Minibinder notes: a two-helix binder on holo-[acyl-carrier-protein] synthase

Target, holo-[acyl-carrier-protein] synthase from the Bacteroidota/Chlorobiota group (possibly one domain of it): MSSVYGIGVDIEEVQRFEELTGKWGTRFEERMYTKMEIEYCRGKTSPAQHFAARFAAKEAFAKAIGTGWTGAFRWRDVEVRNDDAGKPHFILHNSLEEQFGQLNVHLSLSHTRAYVTAMVVIQNSGE
Starting minibinder, 64 residues: MTELEKILKKLQARLAELEKESAYWFKPALSNGADEKIYKEVMGETIETAAAVDLVKDMIKAAQ

Computed backbone of the complex, before any changes:
Amino acid sequence: MSSVYGIGVDIEEVQRFEELTGKWGTRFEERMYTKMEIEYCRGKTSPAQHFAARFAAKEAFAKAIGTGWTGAFRWRDVEVRNDDAGKPHFILHNSLEEQFGQLNVHLSLSHTRAYVTAMVVIQNSGE
Amino acid sequence: MTELEKILKKLQARLAELEKESAYWFKPALSNGADEKIYKEVMGETIETAAAVDLVKDMIKAAQ
Repeated sequence: MSSVYGIGVDIEEVQRFEELTGKWGTRFEERMYTKMEIEYCRGKTSPAQHFAARFAAKEAFAKAIGTGWTGAFRWRDVEVRNDDAGKPHFILHNSLEEQFGQLNVHLSLSHTRAYVTAMVVIQNSGE
Repeated sequence: MTELEKILKKLQARLAELEKESAYWFKPALSNGADEKIYKEVMGETIETAAAVDLVKDMIKAAQ
């Protein structure tokens, strides 16, 4: 039976991401998101909602792993992808993959027009 | 040092301070609404300052 390593929850306002993308465009996006994430979000009718969702997921992940999260340059190491059914999951890169890649990481997203919330549960691997 | 390089140095110094502030306000286990709001404001300024750094770097490269 696997134990819970950590849990994180985050909520984000979509309008904030409309403002960030409007003001900074690709300079904001490329700092925070992978090329795959940017392509996915820009392909949607409401890109800001999807950028907000990915940001919330990354923040929730940072909360779930604790105090090891150290700023914007690590945001792209926590990538959100959607499977064929549209279900989101994480791809971890670089040192985060090395540290946490063996754990079972679960992600759930929910939204209204104005807000997005993300919940992350990290389980230790089975013994 | 050019004026763009002076601006870049100031932005990078501000970014370093904001990264320290964002780490201070990050509260993974316990959070109240006031602390969370401060964190999100600091993180927002961090993101914008980083974008400004990139803009100035592009301007310096274009001037070479």

The target enzyme attaches the phosphopantetheine arm of coenzyme A to acyl carrier protein. The site combines several surfaces. Its helices supply a nonpolar patch (Phe17, Leu20, Phe28, Met32, Phe55), the aromatic Trp24 and Trp75, and a group of basic residues (Arg16, Lys23, Arg27, Arg31, Lys63). Asp10 and Glu12, on a strand, and Glu59, on a helix, add negative charge, and a loop runs from Gly66 to Trp69.

The starting binder meets this site mostly through helix 2. Its Lys40 forms salt bridges with target Asp10 and Glu12, while Glu48, Asp54 and Asp58 pair with Lys23, Arg31 and Arg27. Ile47 sits on the nonpolar patch, against Phe28, Met32 and Phe55. From helix 1, Phe26 rests on Ala62 and Lys63.

Structures and effects alike are computed, the effects from interface scores; nothing here comes from experiment. Each candidate is compared with the template, the best design so far, and its swaps are carried forward only if it scores better.

The first candidate carries G44W. Gly44, in helix 2 of the binder, has no side chain to speak of and only grazes target Arg16. With the swap, predicted binding is much stronger, so Trp44 joins the template. It now lies against Arg16, Phe17, Leu20 and Phe55, probably because a large aromatic side chain can cover nonpolar surface that glycine leaves bare. Nearby, Phe26 also reaches Thr67 and Leu30 reaches Lys63, while Pro28 loses Gly66 and Lys40 loses its hydrogen bond to the backbone of Ile11.

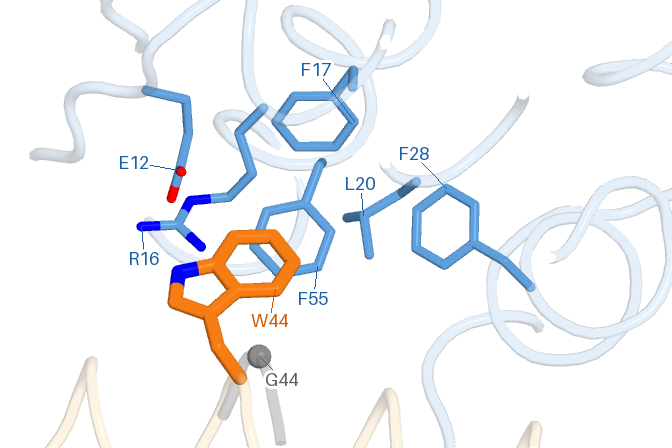
G44W, with the old side chain in gray, the new one in orange and target residues, including Arg16, Phe17, Leu20 and Phe55, in blue. Each close-up shows one of several predicted models, with close polar atoms joined by dashes; the text follows the consensus of the predictions, so the two can differ.

The next candidate tests F26L in helix 1. In the template, Phe26 packs against target Ala62, Lys63, Gly66, Thr67 and Gly68. The swap is predicted to destabilize the complex, and Phe26 stays. Leu26 keeps only Lys63 and Gly68, which suggests that the smaller, non-aromatic side chain covers too little of this surface.

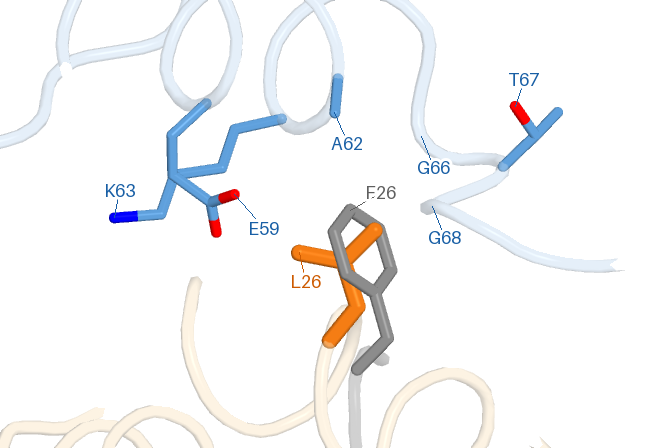
F26L beside target Ala62, Lys63, Gly66, Thr67 and Gly68.

Two helix 2 swaps come together in the following candidate, M43R and A51L. Met43 packs on target Phe55 and Trp75, and Ala51 on Trp24 and Arg27. The pair is superior by the score, and both swaps enter the template. Arg43 keeps the two aromatic contacts and adds salt bridges with Glu12 and Glu59; Leu51 keeps its contacts and adds Phe28 and Arg31. Opposite charge and a larger nonpolar side chain are plausible reasons, but the pair does not show which swap matters more. Lys40 also regains its hydrogen bond to the Ile11 backbone.

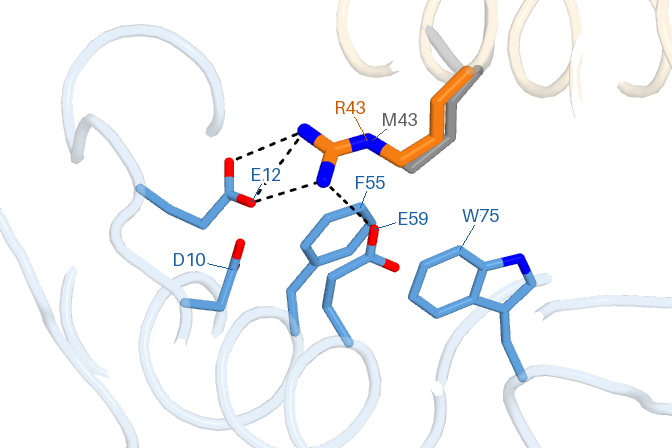
M43R near target Asp10, Glu12, Phe55, Glu59 and Trp75.

L51P and D54S make up another candidate. Leu51 packs on target Trp24, Arg27, Phe28 and Arg31, and Asp54 forms a salt bridge with Arg31. Together the swaps are predicted to be strongly deleterious, and the template is unchanged. The model does not place either new side chain reliably, so there are no new contacts to read. Proline tends to disrupt a helix and serine carries no charge to pair with Arg31; either could contribute.

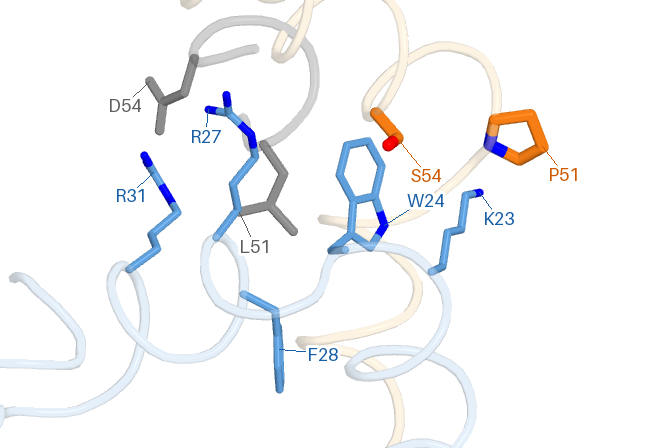
L51P and D54S laid onto the earlier design's pose, with target Lys23, Trp24, Arg27, Phe28 and Arg31.

I47W is tried alone. Ile47, in helix 2, packs on target Phe28, Met32 and Phe55. The modelled interaction gets weaker, and Ile47 is retained. Trp47 touches Arg31, Met32, Phe55 and Trp75 but gives up Phe28. Its neighbours shift too: Arg43 trades Trp75 for Glu59, Glu48 loses its packing on Trp24, and Ala50 loses Arg31. The likely problem is size, with the larger side chain costing contacts around it.

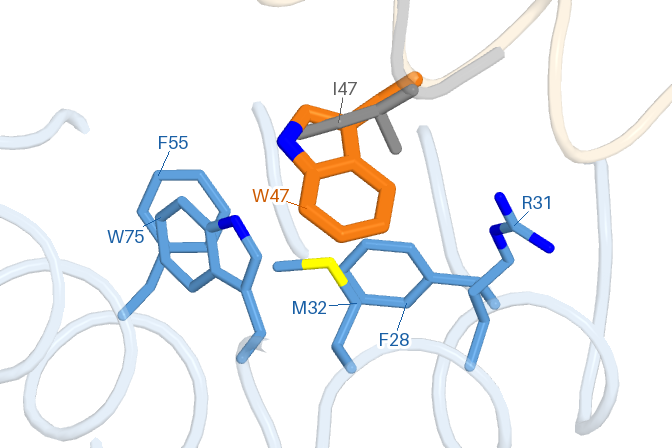
I47W among target Phe28, Arg31, Met32, Phe55 and Trp75.

Next come E48F and A52E, both in helix 2. Glu48 packs on target Leu20 and Trp24, forms a salt bridge with Lys23 and hydrogen-bonds to Trp24; Ala52 makes only slight contact with Trp24. This candidate is inferior by the score and is not kept. Phe48 retains Leu20 alone, while Glu52 now packs on Trp24. Losing the negative charge opposite Lys23 is a reasonable explanation, though the swaps are not separated.

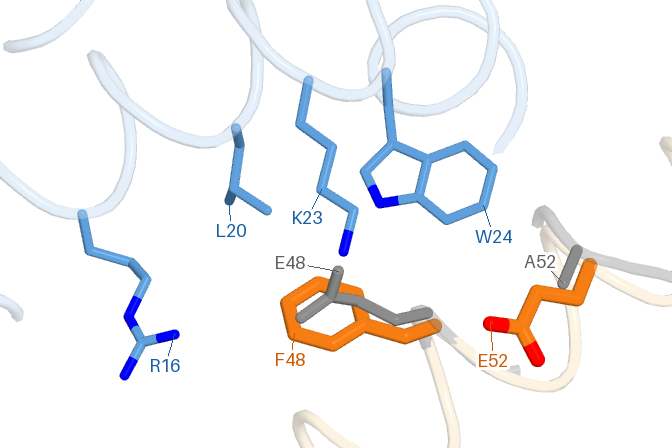
E48F and A52E near target Arg16, Leu20, Lys23 and Trp24.

Three helix 2 swaps follow: E36L, K40H and E48D. Glu36 forms a salt bridge with target Lys63, although it also sits near the like charge of Asp10. Lys40 has salt bridges with Asp10 and Glu12 and a hydrogen bond to the Ile11 backbone, and Glu48 has the contacts just described. Predicted binding is much weaker, and the template stands. Leu36 has no lasting contact and His40 only brushes Asp10. Asp48, by contrast, keeps its bonds to Lys23 and Trp24, losing only Leu20. The lost charge pairs at 36 and 40 may weigh most, but the combination cannot prove it.

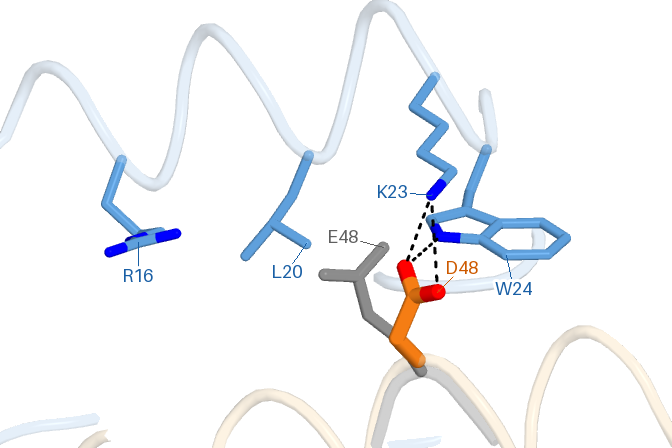
E48D near target Arg16, Leu20, Lys23 and Trp24.

The next candidate combines E36D, I47Q and L55W. Glu36 pairs with target Lys63, Ile47 covers Phe28, Met32 and Phe55, and Leu55 packs on Arg27. The set is predicted to be deleterious, so none of it is carried forward. Asp36 and Trp55 make the same contacts as the residues they replace. Gln47 hydrogen-bonds to Arg31 but packs only on Met32, and salt bridges from Lys40 to Glu12 and from Asp54 to Arg31 disappear. A polar side chain on a nonpolar patch is one likely contributor.

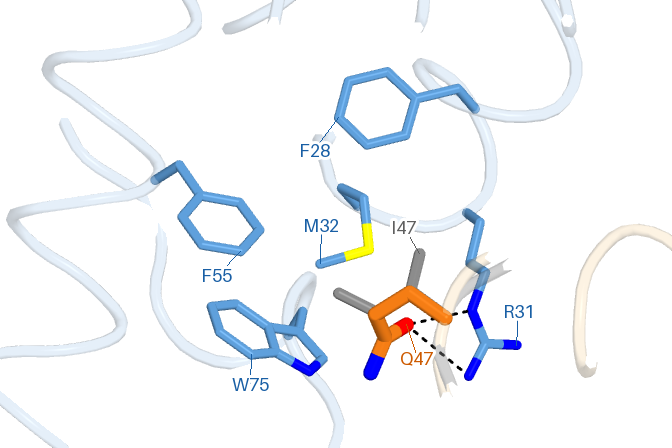
I47Q beside target Phe28, Arg31, Met32, Phe55 and Trp75.

E48P, A50G and D58V are then tried as a set in helix 2. Glu48 bonds to target Lys23 and Trp24, Ala50 packs on Arg31, and Asp58 forms a salt bridge with Arg27. The complex is predicted to be strongly destabilized, and the template remains. Pro48 keeps only its packing on Trp24, Gly50 and Val58 have no stable contact, and Leu55 lets go of Arg27. Two lost charge pairs and a proline within a helix are all likely to hurt, in unknown proportions.

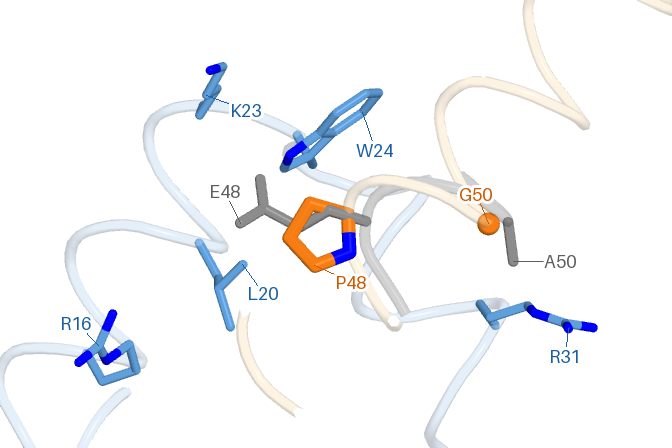
E48P and A50G near target Arg16, Leu20, Lys23, Trp24 and Arg31.

F26Y returns to helix 1 as a single swap. Phe26 packs on target Ala62, Lys63, Gly66, Thr67 and Gly68. By the score the candidate is inferior, and Phe26 is kept. The Tyr26 side chain gains hydrogen bonds to the backbones of Ala62 and Lys63, but it packs only on Lys63 and Gly68. The new polar contacts apparently do not make up for the lost packing.

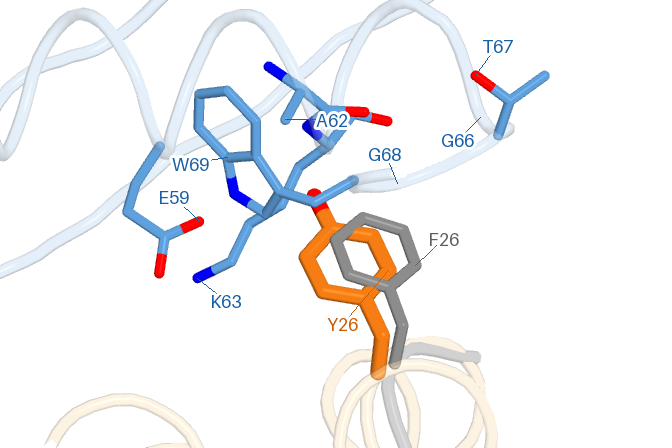
F26Y beside target Glu59, Ala62, Lys63, Gly66, Thr67, Gly68 and Trp69.

Another helix 2 set is K40R, I47R and A50L. Lys40 pairs with target Asp10 and Glu12, Ile47 packs on Phe28, Met32 and Phe55, and Ala50 touches Arg31. Here the modelled interaction gets much weaker, and the swaps are dropped. Arg40 barely meets Asp10 and Ile11, Arg47 loses Phe28, and Leu50 adds Trp75. Glu41 gains a salt bridge with Arg16, but Tyr39 loses Glu59 and Arg43 loses its bridge to Glu12. A charged side chain at 47 suits the nonpolar patch poorly, which may be part of the cause.

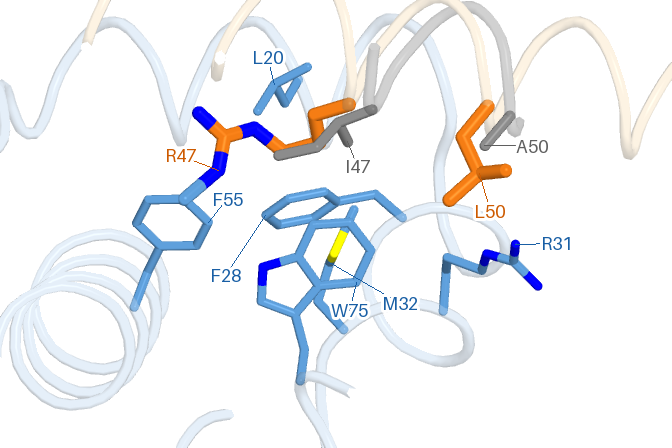
I47R and A50L with target Leu20, Phe28, Arg31, Met32, Phe55 and Trp75.

F26Y appears again, now with K27N in helix 1 and D58T in helix 2. Phe26 has its broad packing, Lys27 makes marginal contact with target Gly66, and Asp58 forms a salt bridge with Arg27. Predicted binding is weaker, and the template does not change. Tyr26 hydrogen-bonds to the Lys63 backbone and packs on Lys63, Thr67 and Gly68; Asn27 touches nothing steadily, and Thr58 hardly meets Arg27. The result agrees with F26Y alone, and the lost charge at 58 may add to it.

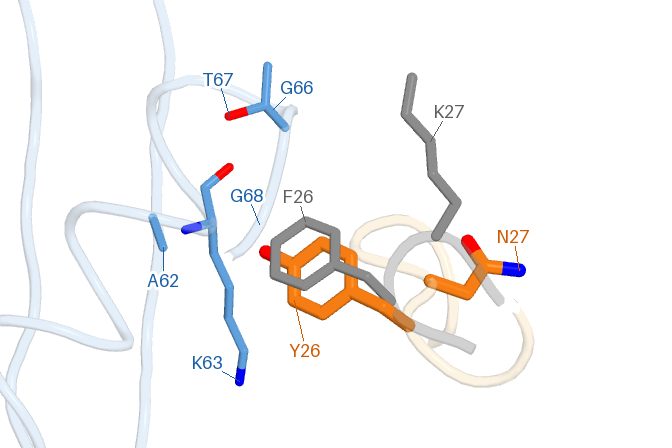
F26Y and K27N near target Ala62, Lys63, Gly66, Thr67 and Gly68.

The next pair, R43K and A52L, lies in helix 2. Arg43 forms salt bridges with target Glu12 and Glu59 and packs on Phe55 and Trp75, while Ala52 is only lightly in touch with Trp24. The pair is predicted to destabilize the complex and is set aside. Yet Lys43 keeps every contact and adds packing on Glu59, and Leu52 packs on Trp24. The only listed loss is Leu30 on Lys63, so the contacts do not really explain the result.

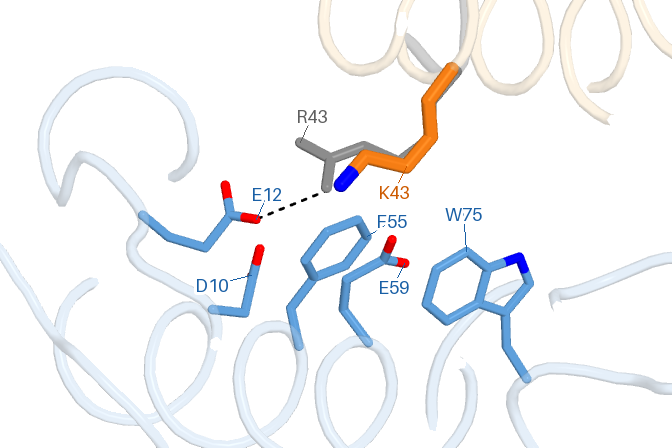
R43K near target Asp10, Glu12, Phe55, Glu59 and Trp75.

G33P, R43L and W44G are combined next. Gly33 has no stable target contact, Arg43 bridges Glu12 and Glu59, and Trp44 covers Arg16, Phe17, Leu20 and Phe55. The score places this candidate below the template, which stays in use. Pro33 still touches nothing, Leu43 keeps only Trp75, and Gly44 is back to grazing Arg16. Lost charge at 43 and lost aromatic surface at 44 both fit the outcome.

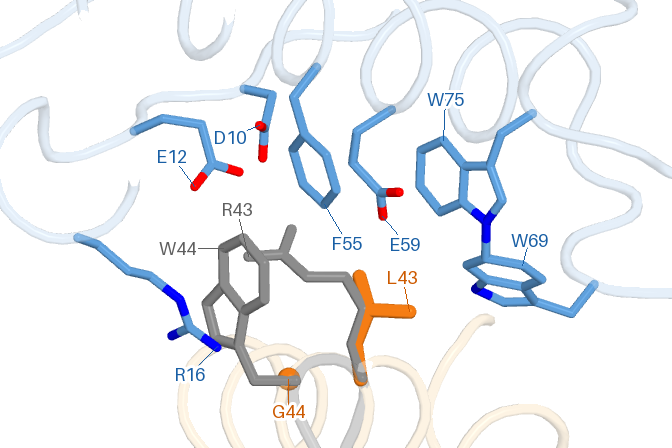
R43L and W44G with target Asp10, Glu12, Arg16, Phe55, Glu59, Trp69 and Trp75.

R43K also appears with I47Y and D58E. Arg43 has its two salt bridges, Ile47 packs on target Phe28, Met32 and Phe55, and Asp58 pairs with Arg27. This set is predicted to be highly deleterious, and the template is left as it was. Lys43 keeps the bridge to Glu12 but not Glu59, Tyr47 swaps Phe28 for Trp75, and Glu58 still pairs with Arg27. The bulkier, more polar Tyr47 may fit the patch less well, but the size of the drop is not explained by contacts alone.

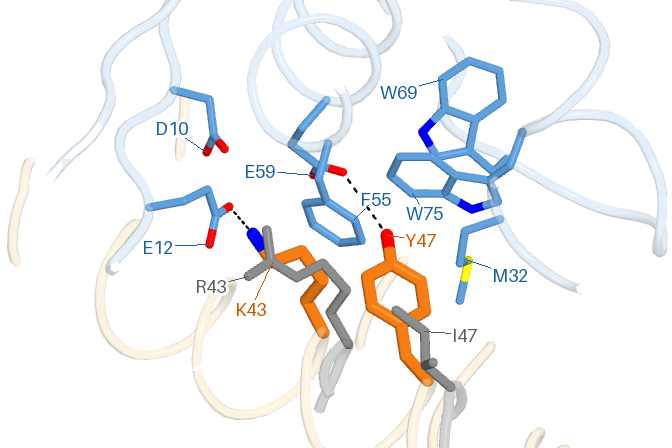
I47Y and R43K with target Asp10, Glu12, Met32, Phe55, Glu59, Trp69 and Trp75.

A52T is a single swap in helix 2, where Ala52 has only slight contact with target Trp24. It is predicted to be neutral, and the template keeps Ala52. Thr52 touches Trp24 just as lightly, and although Glu48 loses its packing there, the small change at the edge of the contact seems to matter little.

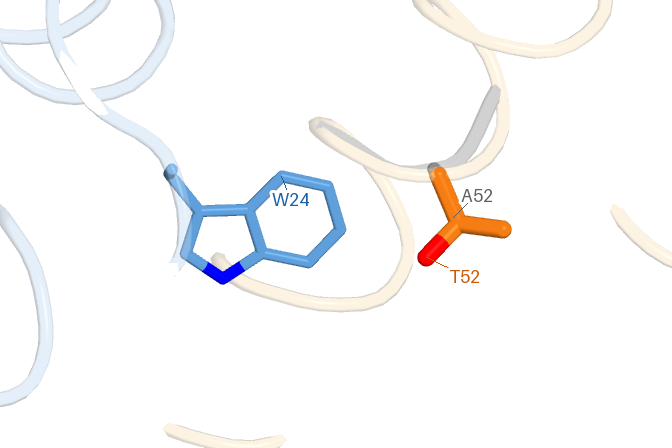
A52T beside target Trp24.

K40L and E48Y make the next candidate. Lys40 holds target Asp10 and Glu12, and Glu48 bonds to Lys23 and Trp24. Together they weaken predicted binding and are not carried forward. Leu40 has no lasting contact; Tyr48 hydrogen-bonds to Arg16 and packs on Leu20. Arg43 picks up a salt bridge with Asp10, but that evidently does not compensate. Both swaps remove a charge that faces its opposite, a likely shared cause.

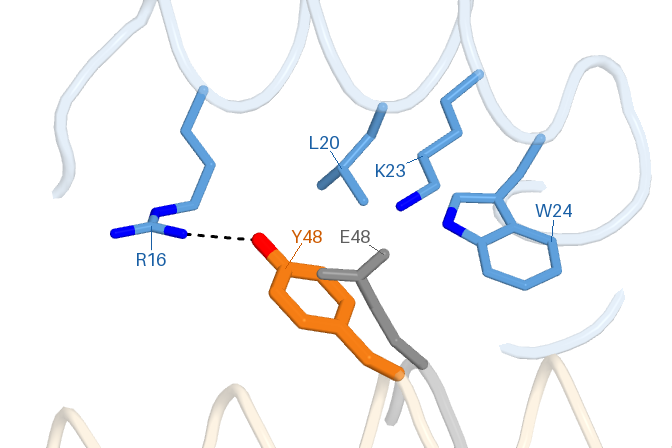
E48Y near target Arg16, Leu20, Lys23 and Trp24.

P28R in helix 1 is tested with G33P and A50Q in helix 2. Pro28 and Gly33 have no stable target contact in the template, and Ala50 packs on target Arg31. The trio is predicted to be beneficial, and all three swaps join the template. Arg28 and Pro33 still touch nothing steadily, Gln50 still packs on Arg31, and Leu30 gains Gly66. These contacts explain little of the gain, and no single swap can be credited.

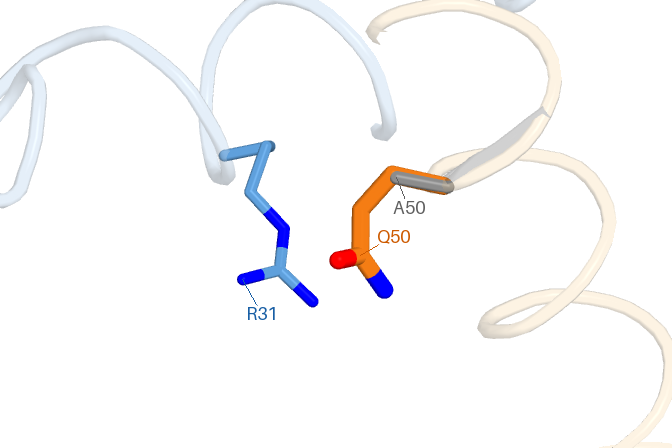
A50Q beside target Arg31.

That template is the best design overall, with P28R, G33P, M43R, G44W, A50Q and A51L relative to the start, and its predicted binding is much stronger than the starting binder's.

Final design: MTELEKILKKLQARLAELEKESAYWFKRALSNPADEKIYKEVRWETIETQLAVDLVKDMIKAAQ

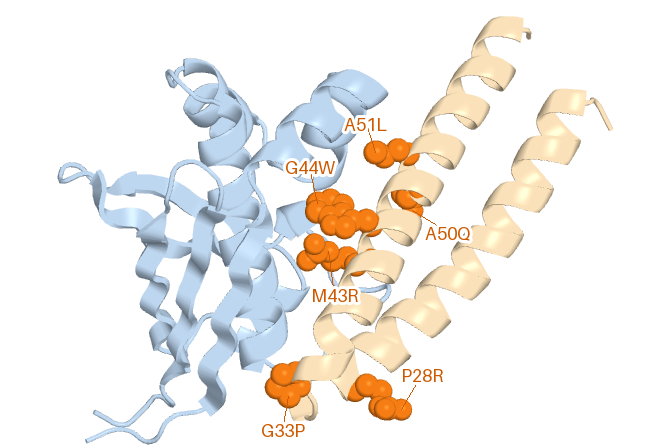
The whole final complex, with the target in pale blue, the binder in pale orange and the side chains that differ from the start as orange spheres.

What does this target want from a binder? The predictions favor a large aromatic side chain at 44, over Arg16, Phe17, Leu20 and Phe55; this is the clearest lesson, since G44W was tested alone. They also favor phenylalanine at 26, where both leucine and tyrosine score worse as single swaps. At 47 they favor isoleucine: Trp, Gln, Arg and Tyr all lose Phe28 and all score worse, though only Trp was tested alone.

Charge is the second theme. Lys40 faces Asp10 and Glu12, and its His, Arg and Leu replacements all lose those salt bridges in weaker candidates. Even arginine fails to restore them, so positive charge alone does not seem to be enough. Glu48 opposite Lys23, and Asp54 and Asp58 opposite Arg31 and Arg27, are also best left acidic on present evidence, but every test of them came with other swaps. Arginine at 43 and leucine at 51 arrived together in a better candidate, so their separate value is open. Lysine at 43 can keep the salt bridges and still sit in a weaker design.

The predictions advise against proline at 48 or 51, within helix 2, with the caution that each was tested in company. Position 52 tolerates threonine, and its light contact with Trp24 offers little to gain so far. Positions 28, 33 and 50 changed together for the better, without contacts that say why, so testing them one at a time would teach the most.